# Tuning a nanobody against an archaeal tRNA-intron lyase

A phenylalanine sits on a loop of the tRNA-intron lyase from Nitrososphaerota, offering its aromatic ring to a binding partner. Nearby are an arginine on a strand and a helix that mixes charged and greasy side chains. This site is the target for a 118-residue nanobody.

The target sequence, which may be a single domain of the enzyme: MVRDTSNSSSISLWLEWRVVEDMAEPYSKMIEAEFSNGIVKTVSNDLSREYLRKGFGVEEGEFIVYSPIEALYLVEMKKMIVRDHENKELRFNDLLTIFSKINQNIWKEYIVYRDLRKRNYVVKDGFSSELRFRIFDRGEFSEKPAKYLLAIVYEGRNAPIRKIVEWLEICKNMKKELVLAVVDRRNEVVYYTVKMVDLKP

The starting nanobody: QVQLQESGGGLVQPGGSLRLSCAASGSIDYFNFMGWYRQVPGKERELVATITSKGKSTFADSARGRFTISRGNAKNTVYLQMNNLKPEDTAVYYCWSHDAAIFDRDTWGQGTQVTVSS

Computed backbone of the complex, before any changes:
Amino acid sequence: MVRDTSNSSSISLWLEWRVVEDMAEPYSKMIEAEFSNGIVKTVSNDLSREYLRKGFGVEEGEFIVYSPIEALYLVEMKKMIVRDHENKELRFNDLLTIFSKINQNIWKEYIVYRDLRKRNYVVKDGFSSELRFRIFDRGEFSEKPAKYLLAIVYEGRNAPIRKIVEWLEICKNMKKELVLAVVDRRNEVVYYTVKMVDLKP
Amino acid sequence: QVQLQESGGGLVQPGGSLRLSCAASGSIDYFNFMGWYRQVPGKERELVATITSKGKSTFADSARGRFTISRGNAKNTVYLQMNNLKPEDTAVYYCWSHDAAIFDRDTWGQGTQVTVSS
């Protein structure tokens, strides 16, 4: 519908229309989450459910709850704003500081998480601090179970063979493949699949 | 939908024993992988023990040798026998069930408190 723009008020009308549309679009694309008692959550609505379908968060009643690592990622990607109970914005570094008090390895875990997300894998929490992540193959979230369990190994630290064997047993029981993410001193990540080979005569 | 109900928590002296029970109700997937987690306030949940539908078990290092895990009749109940309890075992213990089938779904109980102190 075209409004008459032949007078001076016509220009003002166009500006008002465009401003309203611009404000609505940017605002509607960010999840507004609350941080309280160590938990990041938001109301289940169209936007937060869109990200739920992309593997961010877990639905709990009327809310969607995010892991610390999911919250860090969404905030860094400018897809989420987190506010505390006093309505003060918590930025990436604020959240990282808060979460590092609970989990001293959170930054290295985040590096791995972010790298996997950049590669378009859906990543959820794993089964322990050692089997840190479960990873869905591309396009398989909501269609198939997670394909991989991922353990993080830091370059220069020992990973006893007994631990790798234990991780392989857990992966076998859960019908998942074991991936080792090796994080070097420069925070670069290299991934290895690990399988037990049965070399019988 | 599986629902999990824990019982058996309580107060016990160091060196004592407790037996936790977890009853599963609703639809039970034949491939469920079950177990126990625990959480100390201010820390993340940690895995304690797991058991497969066929009865094979694994344990966290902190529980190995002191705890055992078993399944009851009809495989809808899981038990955690905790022996030689230490103050550092004080935590809320959560029953957990994993369904690796269609959606890789985890189900949690409400938790039962275990306190080890004099």
């Amino acid at each position: 519908m075209v409004r008459d723009t032949s007078n001076s008020s016509s220009i003002s009308l166009w500006l008002e229309w465009r401003v309203v549309e611009d404000m609505a679009e940017p605002y509607s694309k960010m999840i507004e989450a609350e941080f309280s008692n160590g938990i990041v959550k938001t109301v289940s609505n169209d936007l937060s459910r869109e990200y739920l379908r992309k593997g961010f968060g877990v639905e709990e009643g009327e809310f969607i709850v995010y892991s610390p690592i999911e919250a860090l990622y969404l905030v860094e990607m400018k897809k989420m704003i987190v506010r505390d109970h006093e309505n003060k914005e918590l930025r990436f570094n604020d959240l990282l500081t808060i979460f590092s008090k609970i989990n001293q390895n959170i930054w290295k875990e985040y590096i791995v998480y972010r790298d996997l997300r950049k590669r378009n894998y859906v990543v959820k929490d794993g089964f322990s601090s050692e089997l840190r992540f479960r990873i869905f193959d591309r396009g398989e979230f909501s269609e198939k179970p997670a394909k991989y369990l991922l353990a993080i190994v830091y370059e220069g630290r020992n990973a006893p063979i007994r631990k790798i064997v234990e991780w392989l047993e857990i992966c076998k029981n859960m019908k998942k493949e074991l991936v080792l993410a090796v994080v070097d001193r420069r925070n670069e990540v290299v991934y290895y699949t690990v399988k037990m080979v049965d070399l019988k005569p | 939908q599986v629902q999990l109900q824990e019982s058996g928590g309580g107060l016990v002296q160091p060196g004592g024993s407790l037996r936790l029970s977890c009853a599963a109700s609703g639809s039970i997937d034949y491939f469920n992988f079950m177990g126990w987690y625990r959480q100390v306030p201010g820390k993340e949940r940690e895995l304690v023990a797991t058991i497969t539908s066929k009865g094979k078990s694994t344990f966290a290092d902190s529980a190995r040798g002191r705890f055992t895990i078993s399944r009851g009749n009809a495989k809808n109940t899981v038990y955690l026998q905790m022996n030689n309890l230490k103050p550092e075992d004080t935590a809320v213990y959560y029953c957990w069930s994993h369904d690796a089938a269609i959606f890789d779904r985890d189900t949690w109980g409400q938790g039962t408190q275990v306190t080890v102190s004099s």

Numbering runs sequentially along each chain, with no antibody scheme. Every structure and outcome here is computed, and none is measured in an assay.

At the start, nanobody Tyr37, Trp96 and His98 gather around the target's loop phenylalanine, Phe127. The CDR3 residues Asp104 and Asp106 reach target Arg134, while CDR1, CDR2 and part of the framework lie along the helix from Arg162 to Met174. Each round makes its substitutions on the best design so far.

## Round 1: H98R/I102R

Which is predicted to bind more strongly, H98R/I102R or the starting design?

Prediction: The starting design, by a wide margin.

In CDR3, His98 rests against target Phe127, and Ile102 grazes target Glu143 and Pro145. With arginine at both positions, the nanobody cannot be placed reliably. Extra positive charge near target Arg134 and Lys176 may be unwelcome, though neither substitution can be singled out.

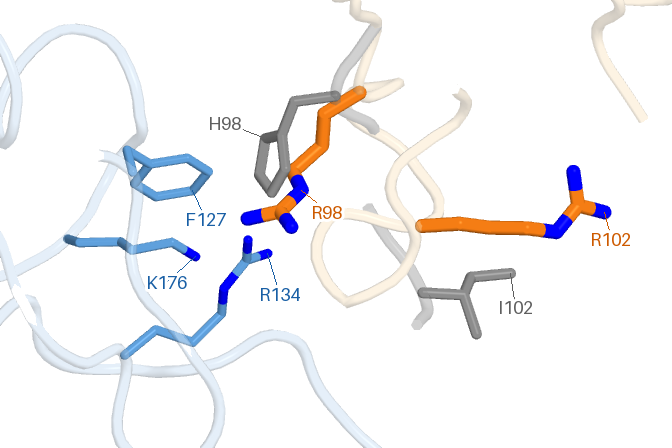
H98R/I102R laid onto the earlier pose near target Phe127, Arg134 and Lys176, with old side chains gray, new ones orange and target residues blue. The close-ups each come from a single predicted structure, whose polar contacts are dashed; the discussion ignores those that don't recur across predictions.

## Round 2: F33V/D106G

Does F33V/D106G give a firmer predicted grip than the starting design?

Prediction: No, a far weaker one.

Phe33 in CDR1 covers target Asn173 and Met174, and Asp106 in CDR3 forms a salt bridge with target Arg134. Valine shrinks the first side chain and glycine removes the second. No dependable pose emerges, and either loss could be responsible.

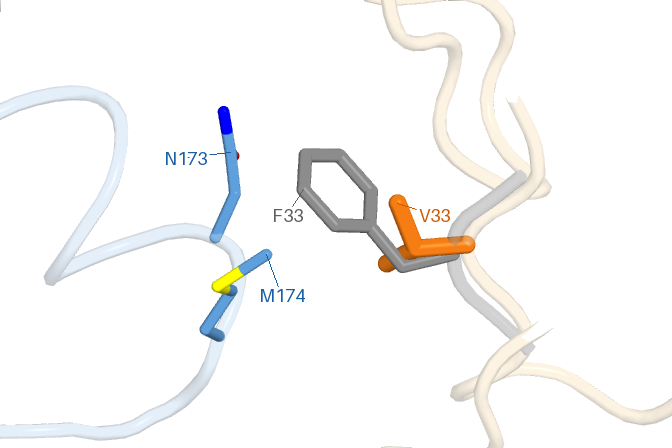
F33V laid onto the earlier pose, beside target Asn173 and Met174.

## Round 3: T52F

Is T52F better described as a stronger or a weaker predicted binder than the starting design?

Prediction: Neither; they come out about even.

Thr52 in CDR2 leans on target Asn173. Phenylalanine keeps that contact and extends to target Ile170. There seems to be room for a ring here, but no clear reward, so threonine stays.

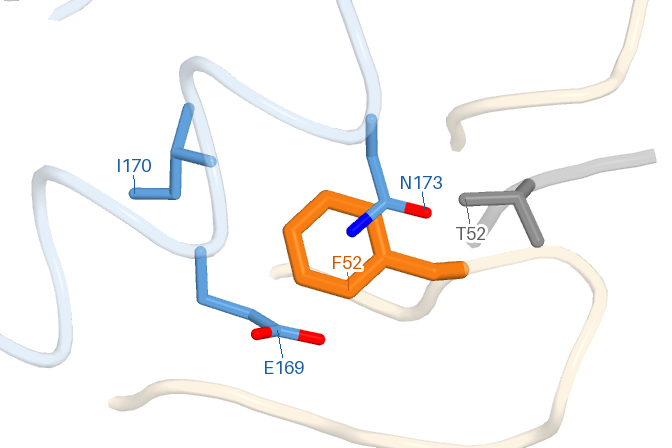
T52F beside target Glu169, Ile170 and Asn173.

## Round 4: A101S/F103G

True or false: A101S/F103G and the starting design are predicted to bind about equally?

Prediction: False; the variant binds better.

Both positions are in CDR3. Ala101 brushes target Pro145, whereas serine makes no lasting contact. Phe103 lies against target Ser142, whereas glycine only skims target Phe136 and Pro145. These thinner contacts do not explain the gain, though glycine might let the loop settle more comfortably. Both substitutions are carried forward.

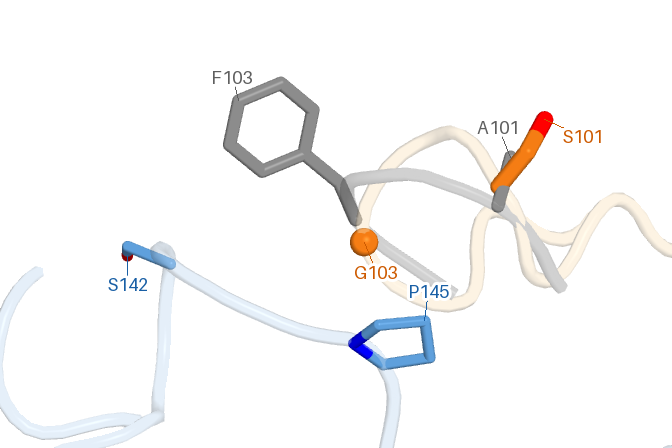
A101S/F103G near target Ser142 and Pro145.

## Round 5: F59P

How does F59P rank against the best design so far in predicted binding?

Prediction: The two look equivalent.

Phe59 in CDR2 has only a glancing contact with target Glu166, and so does proline. The ring apparently contributes little to the interface. The design keeps Phe59.

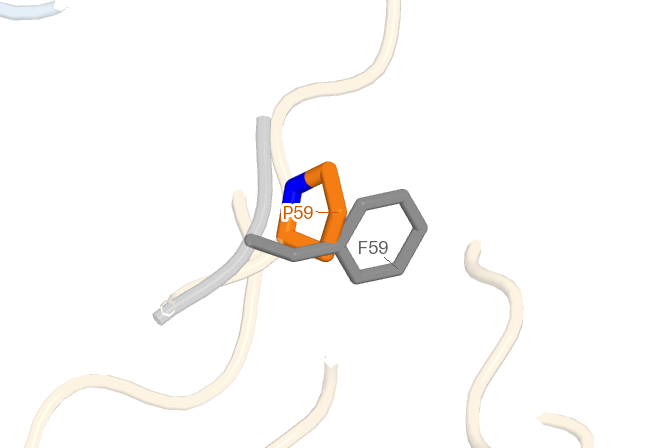
F59P, with no target residue close enough to be drawn.

## Round 6: F33N

Would F33N be expected to hold the target more firmly than the best design so far?

Prediction: Yes, more firmly.

Phe33 in CDR1 spans target Asn173 and Met174. Asparagine keeps the Met174 contact, and nanobody Thr50 now packs against that methionine too. A smaller, polar side chain may let the helix nestle closer. This substitution joins the design.

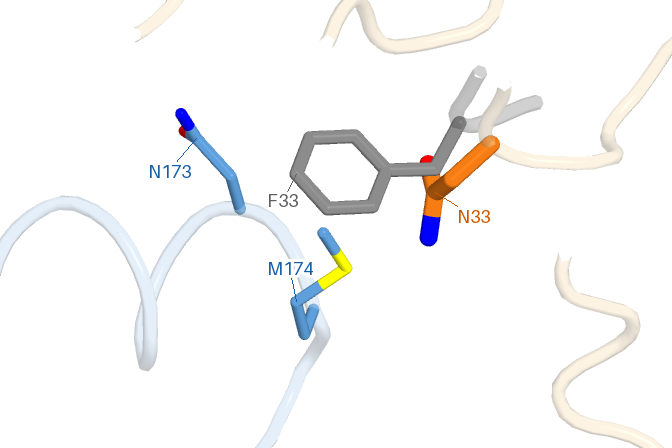
F33N beside target Asn173 and Met174.

## Round 7: D106N

Does D106N make a stronger or a weaker predicted binder than the best design so far?

Prediction: A much weaker one.

Asparagine has nearly the shape of aspartate but no charge. The salt bridge from position 106 to target Arg134 gives way to faint contacts with that arginine and target Asp125, Gly126 and Phe127. The pose shifts, and nanobody Asp61 loses its bridge to target Lys163.

The negative charge appears to anchor CDR3. Its removal could also account for round 2, which leaves the effect of valine at position 33 unknown.

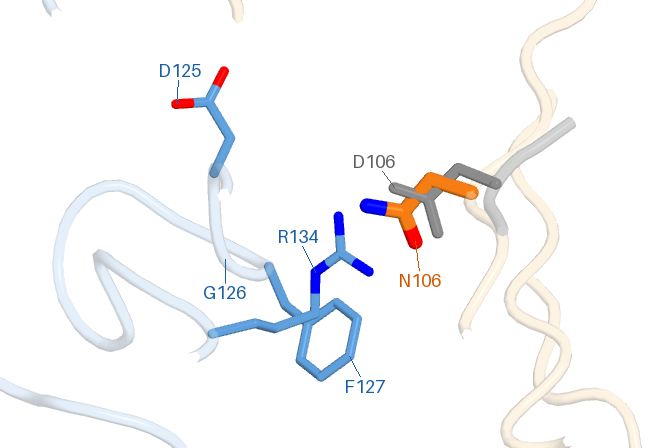
D106N near target Asp125, Gly126, Phe127 and Arg134.

## Round 8: F31I/K54E

Suppose someone claims that F31I/K54E matches the best design so far in predicted binding. True or false?

Prediction: False; the variant is stronger.

Neither position 31 in CDR1 nor position 54 in CDR2 touches the target consistently, before or after. Elsewhere, nanobody Asn33 gains a hydrogen bond to the backbone of target Asn173, and nanobody Ile102 packs against target Glu143. Less favorably, nanobody Arg64 approaches the like-charged target Arg162.

The benefit seems indirect, perhaps through loop shape or overall charge, and belongs to the pair. Both substitutions are kept.

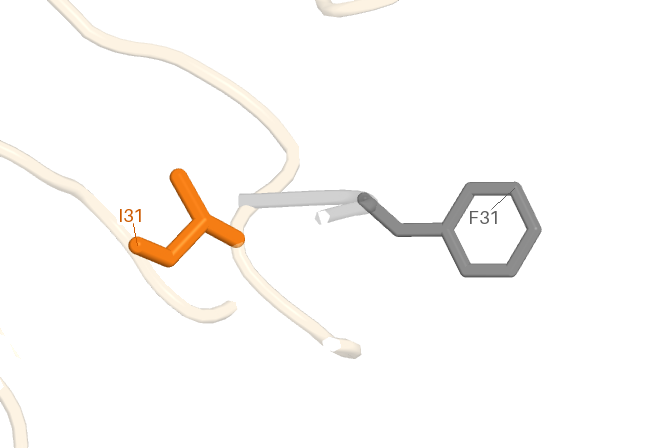
F31I, with no target residue near enough to be shown.

## Round 9: K56H/I102S

Between K56H/I102S and the best design so far, which has the stronger predicted binding?

Prediction: Neither stands out.

Lys56 in CDR2 began with a salt bridge to target Glu169, but by now it only brushes target Asn173, as does histidine. Serine at position 102 gives up the isoleucine's packing against target Ser142 and Glu143. That CDR3 contact looks dispensable, and the design stays as it is.

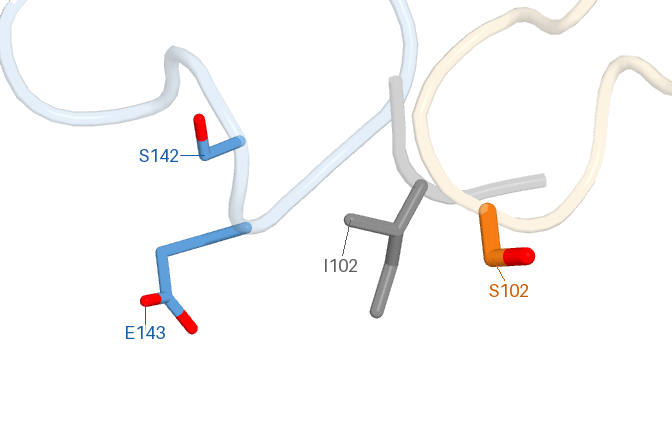
I102S near target Ser142 and Glu143.

## Round 10: W96L

Is the target modelled as more tightly bound with W96L than with the best design so far?

Prediction: No, far less tightly.

Trp96, at the base of CDR3, touches both target Phe127 and Met174, linking the loop to the helix. With leucine, no trustworthy pose is found. Leucine is still hydrophobic, so the missing ingredient is probably the breadth of the indole ring.

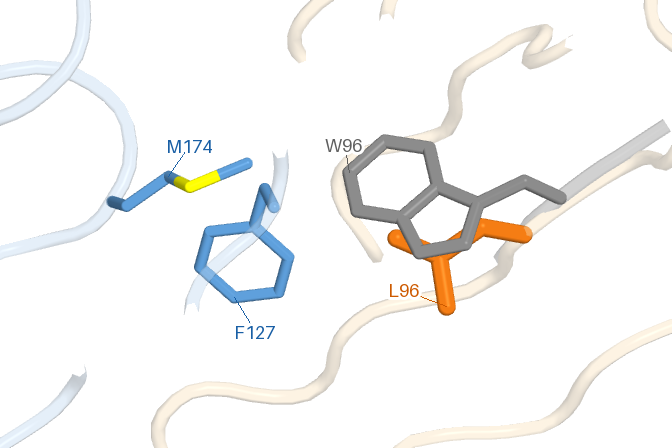
W96L beside target Phe127 and Met174.

## Round 11: T52S/H98V

Next to the best design so far, is T52S/H98V a stronger or a weaker predicted binder?

Prediction: A weaker one.

Serine at position 52 preserves threonine's contact with target Asn173. Valine at position 98 loses histidine's contact with target Phe127 and only grazes target Arg134. The nanobody's Asn33 hydrogen bond and its Ile102 packing on target Glu143 also go.

New contacts, from nanobody Glu54 to target Lys175 and from nanobody Ala100 to target Pro145, do not make up the difference. Valine's short reach is a plausible cause, though it is not tested alone.

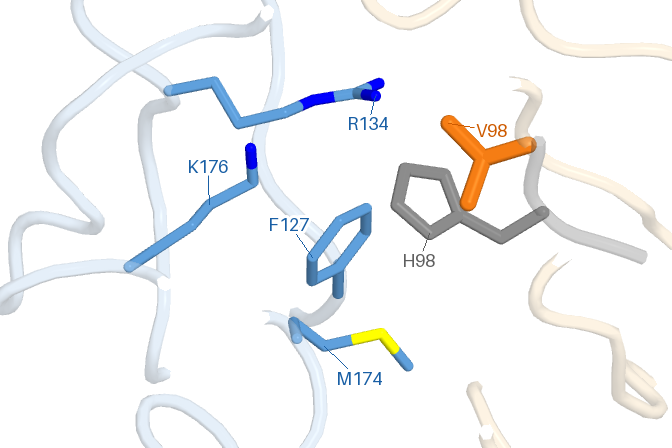
H98V among target Phe127, Arg134, Met174 and Lys176.

## Round 12: W96R/H98Y

True or false: predicted binding is about the same for W96R/H98Y as for the best design so far?

Prediction: False; the variant is far worse.

Tyrosine at position 98 keeps the contact with target Phe127 and adds Met174. Arginine at position 96 abandons tryptophan's packing on both, hydrogen bonding to the backbone of target Gly126 and bringing positive charge close to target Arg134.

The nanobody's Asn33 hydrogen bond and its Arg64 bridge to target Glu166 disappear, and its Glu44 nears the like-charged target Glu109. Given round 10, losing tryptophan is the likelier cause.

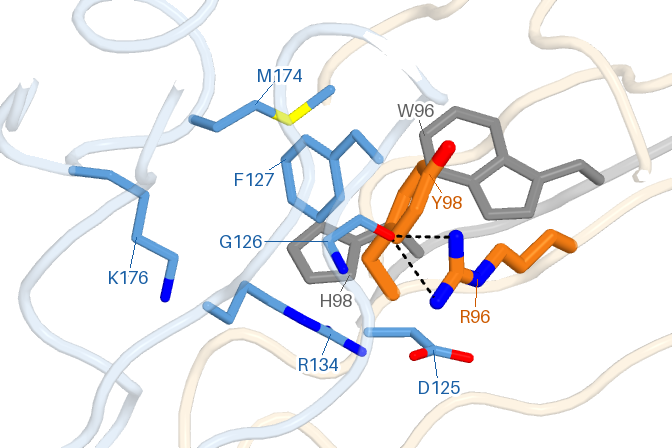
W96R/H98Y among target Asp125, Gly126, Phe127, Arg134, Met174 and Lys176.

## Round 13: K56N/T58I

Which ranks higher in computed binding, K56N/T58I or the best design so far?

Prediction: They are roughly level.

In CDR2, asparagine at position 56 skims target Asn173 just as lysine does, and isoleucine at position 58 takes over threonine's packing against target Glu169 and Ile170. Nanobody Asp61 loses its bridges to target Arg162 and Lys163, and nanobody Asp104 its backbone hydrogen bond to target Arg134. Those links seem to be negotiable, but the pair is not adopted.

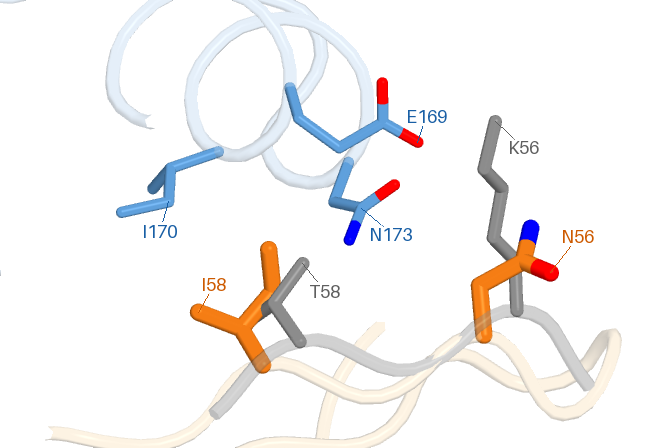
K56N/T58I along target Glu169, Ile170 and Asn173.

## Round 14: G103N/D104A

Does G103N/D104A tighten the predicted hold relative to the best design so far?

Prediction: No, it loosens it greatly.

Gly103 lightly touches target Phe136 and Lys144. Its CDR3 neighbor Asp104 does much more, forming salt bridges with target Arg134 and Lys176 and packing against Phe136 and Pro145. The variant has no reliable pose. Losing the carboxylate is the natural suspect, although replacing the flexible glycine may contribute.

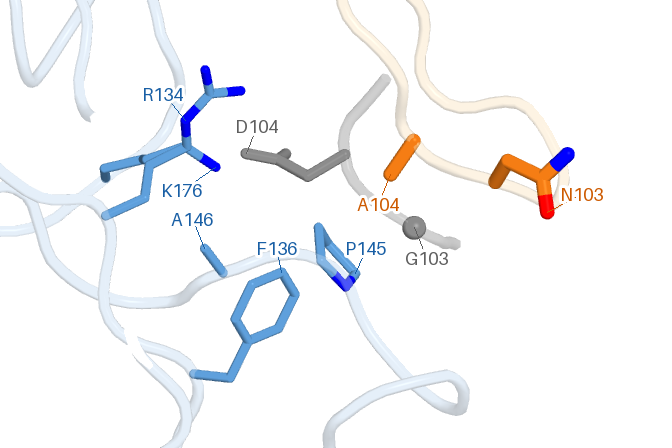
G103N/D104A laid onto the earlier pose near target Arg134, Phe136, Pro145, Ala146 and Lys176.

## Round 15: W96V

Should we expect W96V to be a stronger or a weaker binder than the best design so far?

Prediction: Weaker by far.

Where tryptophan reaches target Phe127 and Met174, valine makes no sustained contact with the target. Together with the leucine result, this suggests that a smaller aliphatic side chain cannot fill the space.

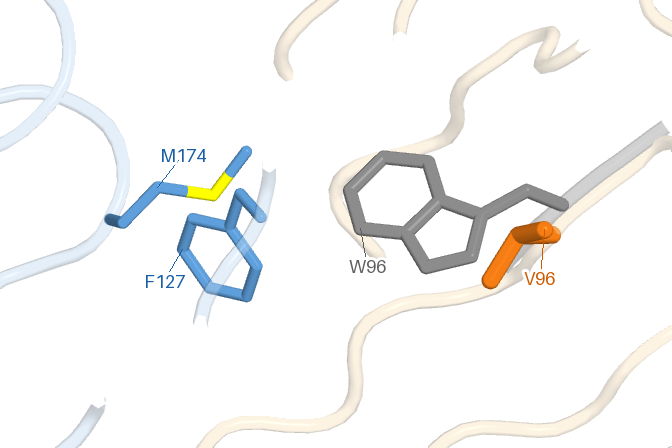
W96V beside target Phe127 and Met174.

## Round 16: N32P/A100L

Is it true that N32P/A100L and the best design so far have similar predicted binding?

Prediction: No; the variant binds worse.

Asn32 in CDR1 brushes target Asn173, Met174 and Lys175, and proline loses that touch. In CDR3, leucine at position 100 packs against target Lys175, where alanine only grazes Pro145. Nanobody Asn33 loses its hydrogen bond, and nanobody Leu47 leaves target Ser128. Proline may distort CDR1, but the leucine could share the blame.

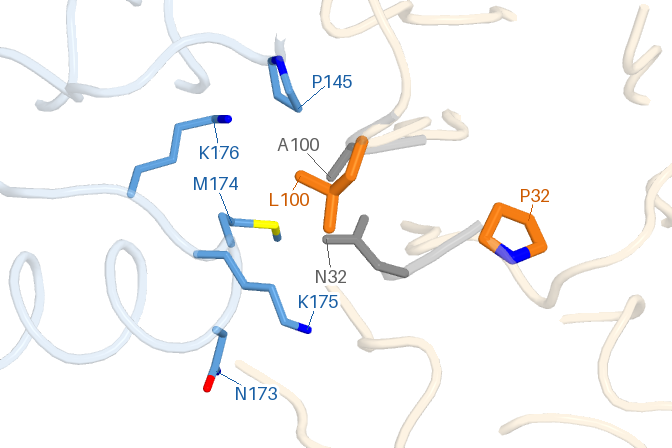
N32P/A100L near target Pro145, Asn173, Met174, Lys175 and Lys176.

## Round 17: K56L/D104K

Set K56L/D104K against the best design so far: which is the stronger predicted binder?

Prediction: The best design so far, by a long way.

Leucine replaces Lys56, which has only a light contact with target Asn173. Lysine replaces Asp104, reversing the charge that pairs with target Arg134 and Lys176. No convincing pose results. Since position 56 accepts other changes, the lost bridges and likely repulsion at position 104 are the more probable explanation.

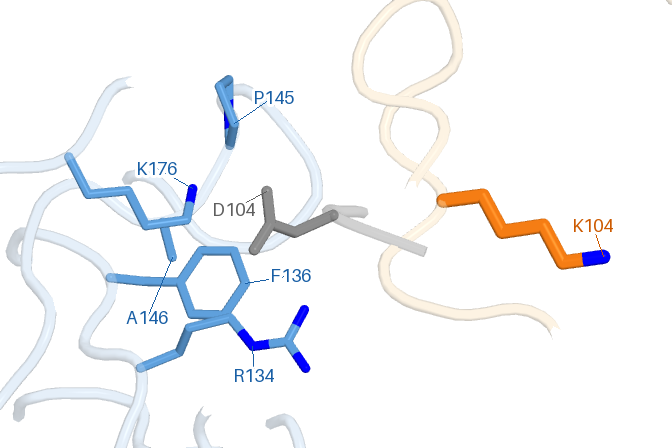
D104K laid onto the earlier pose near target Arg134, Phe136, Pro145, Ala146 and Lys176.

## Round 18: N32D/H98L

Does N32D/H98L leave the target more firmly bound in the model than the best design so far does?

Prediction: No, about as firmly.

Of asparagine's light contacts at position 32, aspartate retains only target Lys175. Leucine at position 98 packs against target Phe127 as histidine does, so an aromatic ring seems unnecessary there. Nanobody Ala100 gains contact with target Pro145, Arg64 moves away from target Arg162, and Asp104 loses its backbone hydrogen bond to target Arg134. The design is left unchanged.

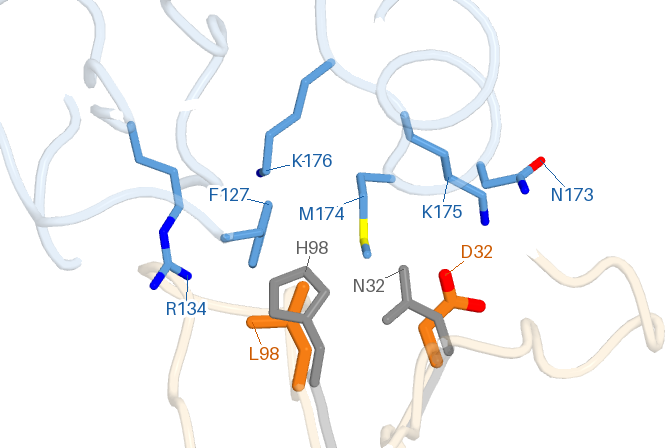
N32D/H98L near target Phe127, Arg134, Asn173, Met174, Lys175 and Lys176.

## The resulting design

The overall best comes from round 8 and carries F31I/F33N/K54E/A101S/F103G. Its modelled interface is confident, and its predicted binding is far better than that of the starting nanobody.

Its sequence: QVQLQESGGGLVQPGGSLRLSCAASGSIDYINNMGWYRQVPGKERELVATITSEGKSTFADSARGRFTISRGNAKNTVYLQMNNLKPEDTAVYYCWSHDASIGDRDTWGQGTQVTVSS

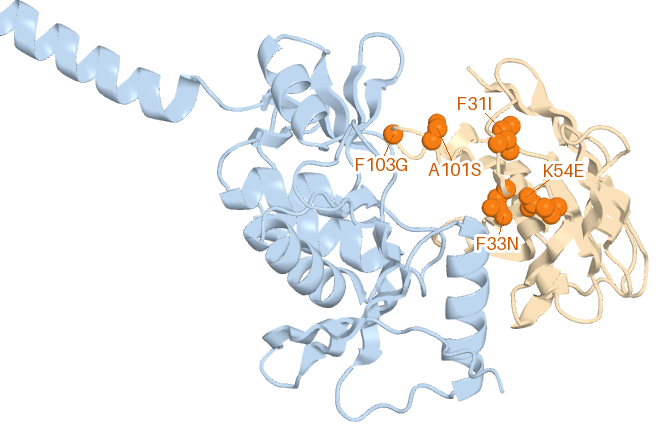
The whole final complex, with the target pale blue, the nanobody pale orange and side chains that differ from the start as orange spheres.

## What this target wants

The predictions favor a broad hydrophobic contact across target Phe127 and Met174. Tryptophan at nanobody position 96 supplies it, with Tyr37 also against Phe127. Position 98 seems to need enough reach to touch that ring, which histidine and leucine both have.

They also favor negative charge facing target Arg134 and Lys176. The evidence is cleanest for nanobody Asp106, while the case for Asp104 rests on paired substitutions.

Along the target helix, asparagine is preferred to phenylalanine at nanobody position 33. Positions 52, 56, 58 and 59 look tolerant, with no predicted gain from the replacements tried. Ile31 with Glu54, and Ser101 with Gly103, are favored as pairs despite little direct contact.

The changes to avoid, by these predictions, are shrinking Trp96, neutralizing either CDR3 anchor aspartate and placing positive charge near target Arg134. Valine at position 98 and proline at position 32 also deserve caution, although neither is tested alone.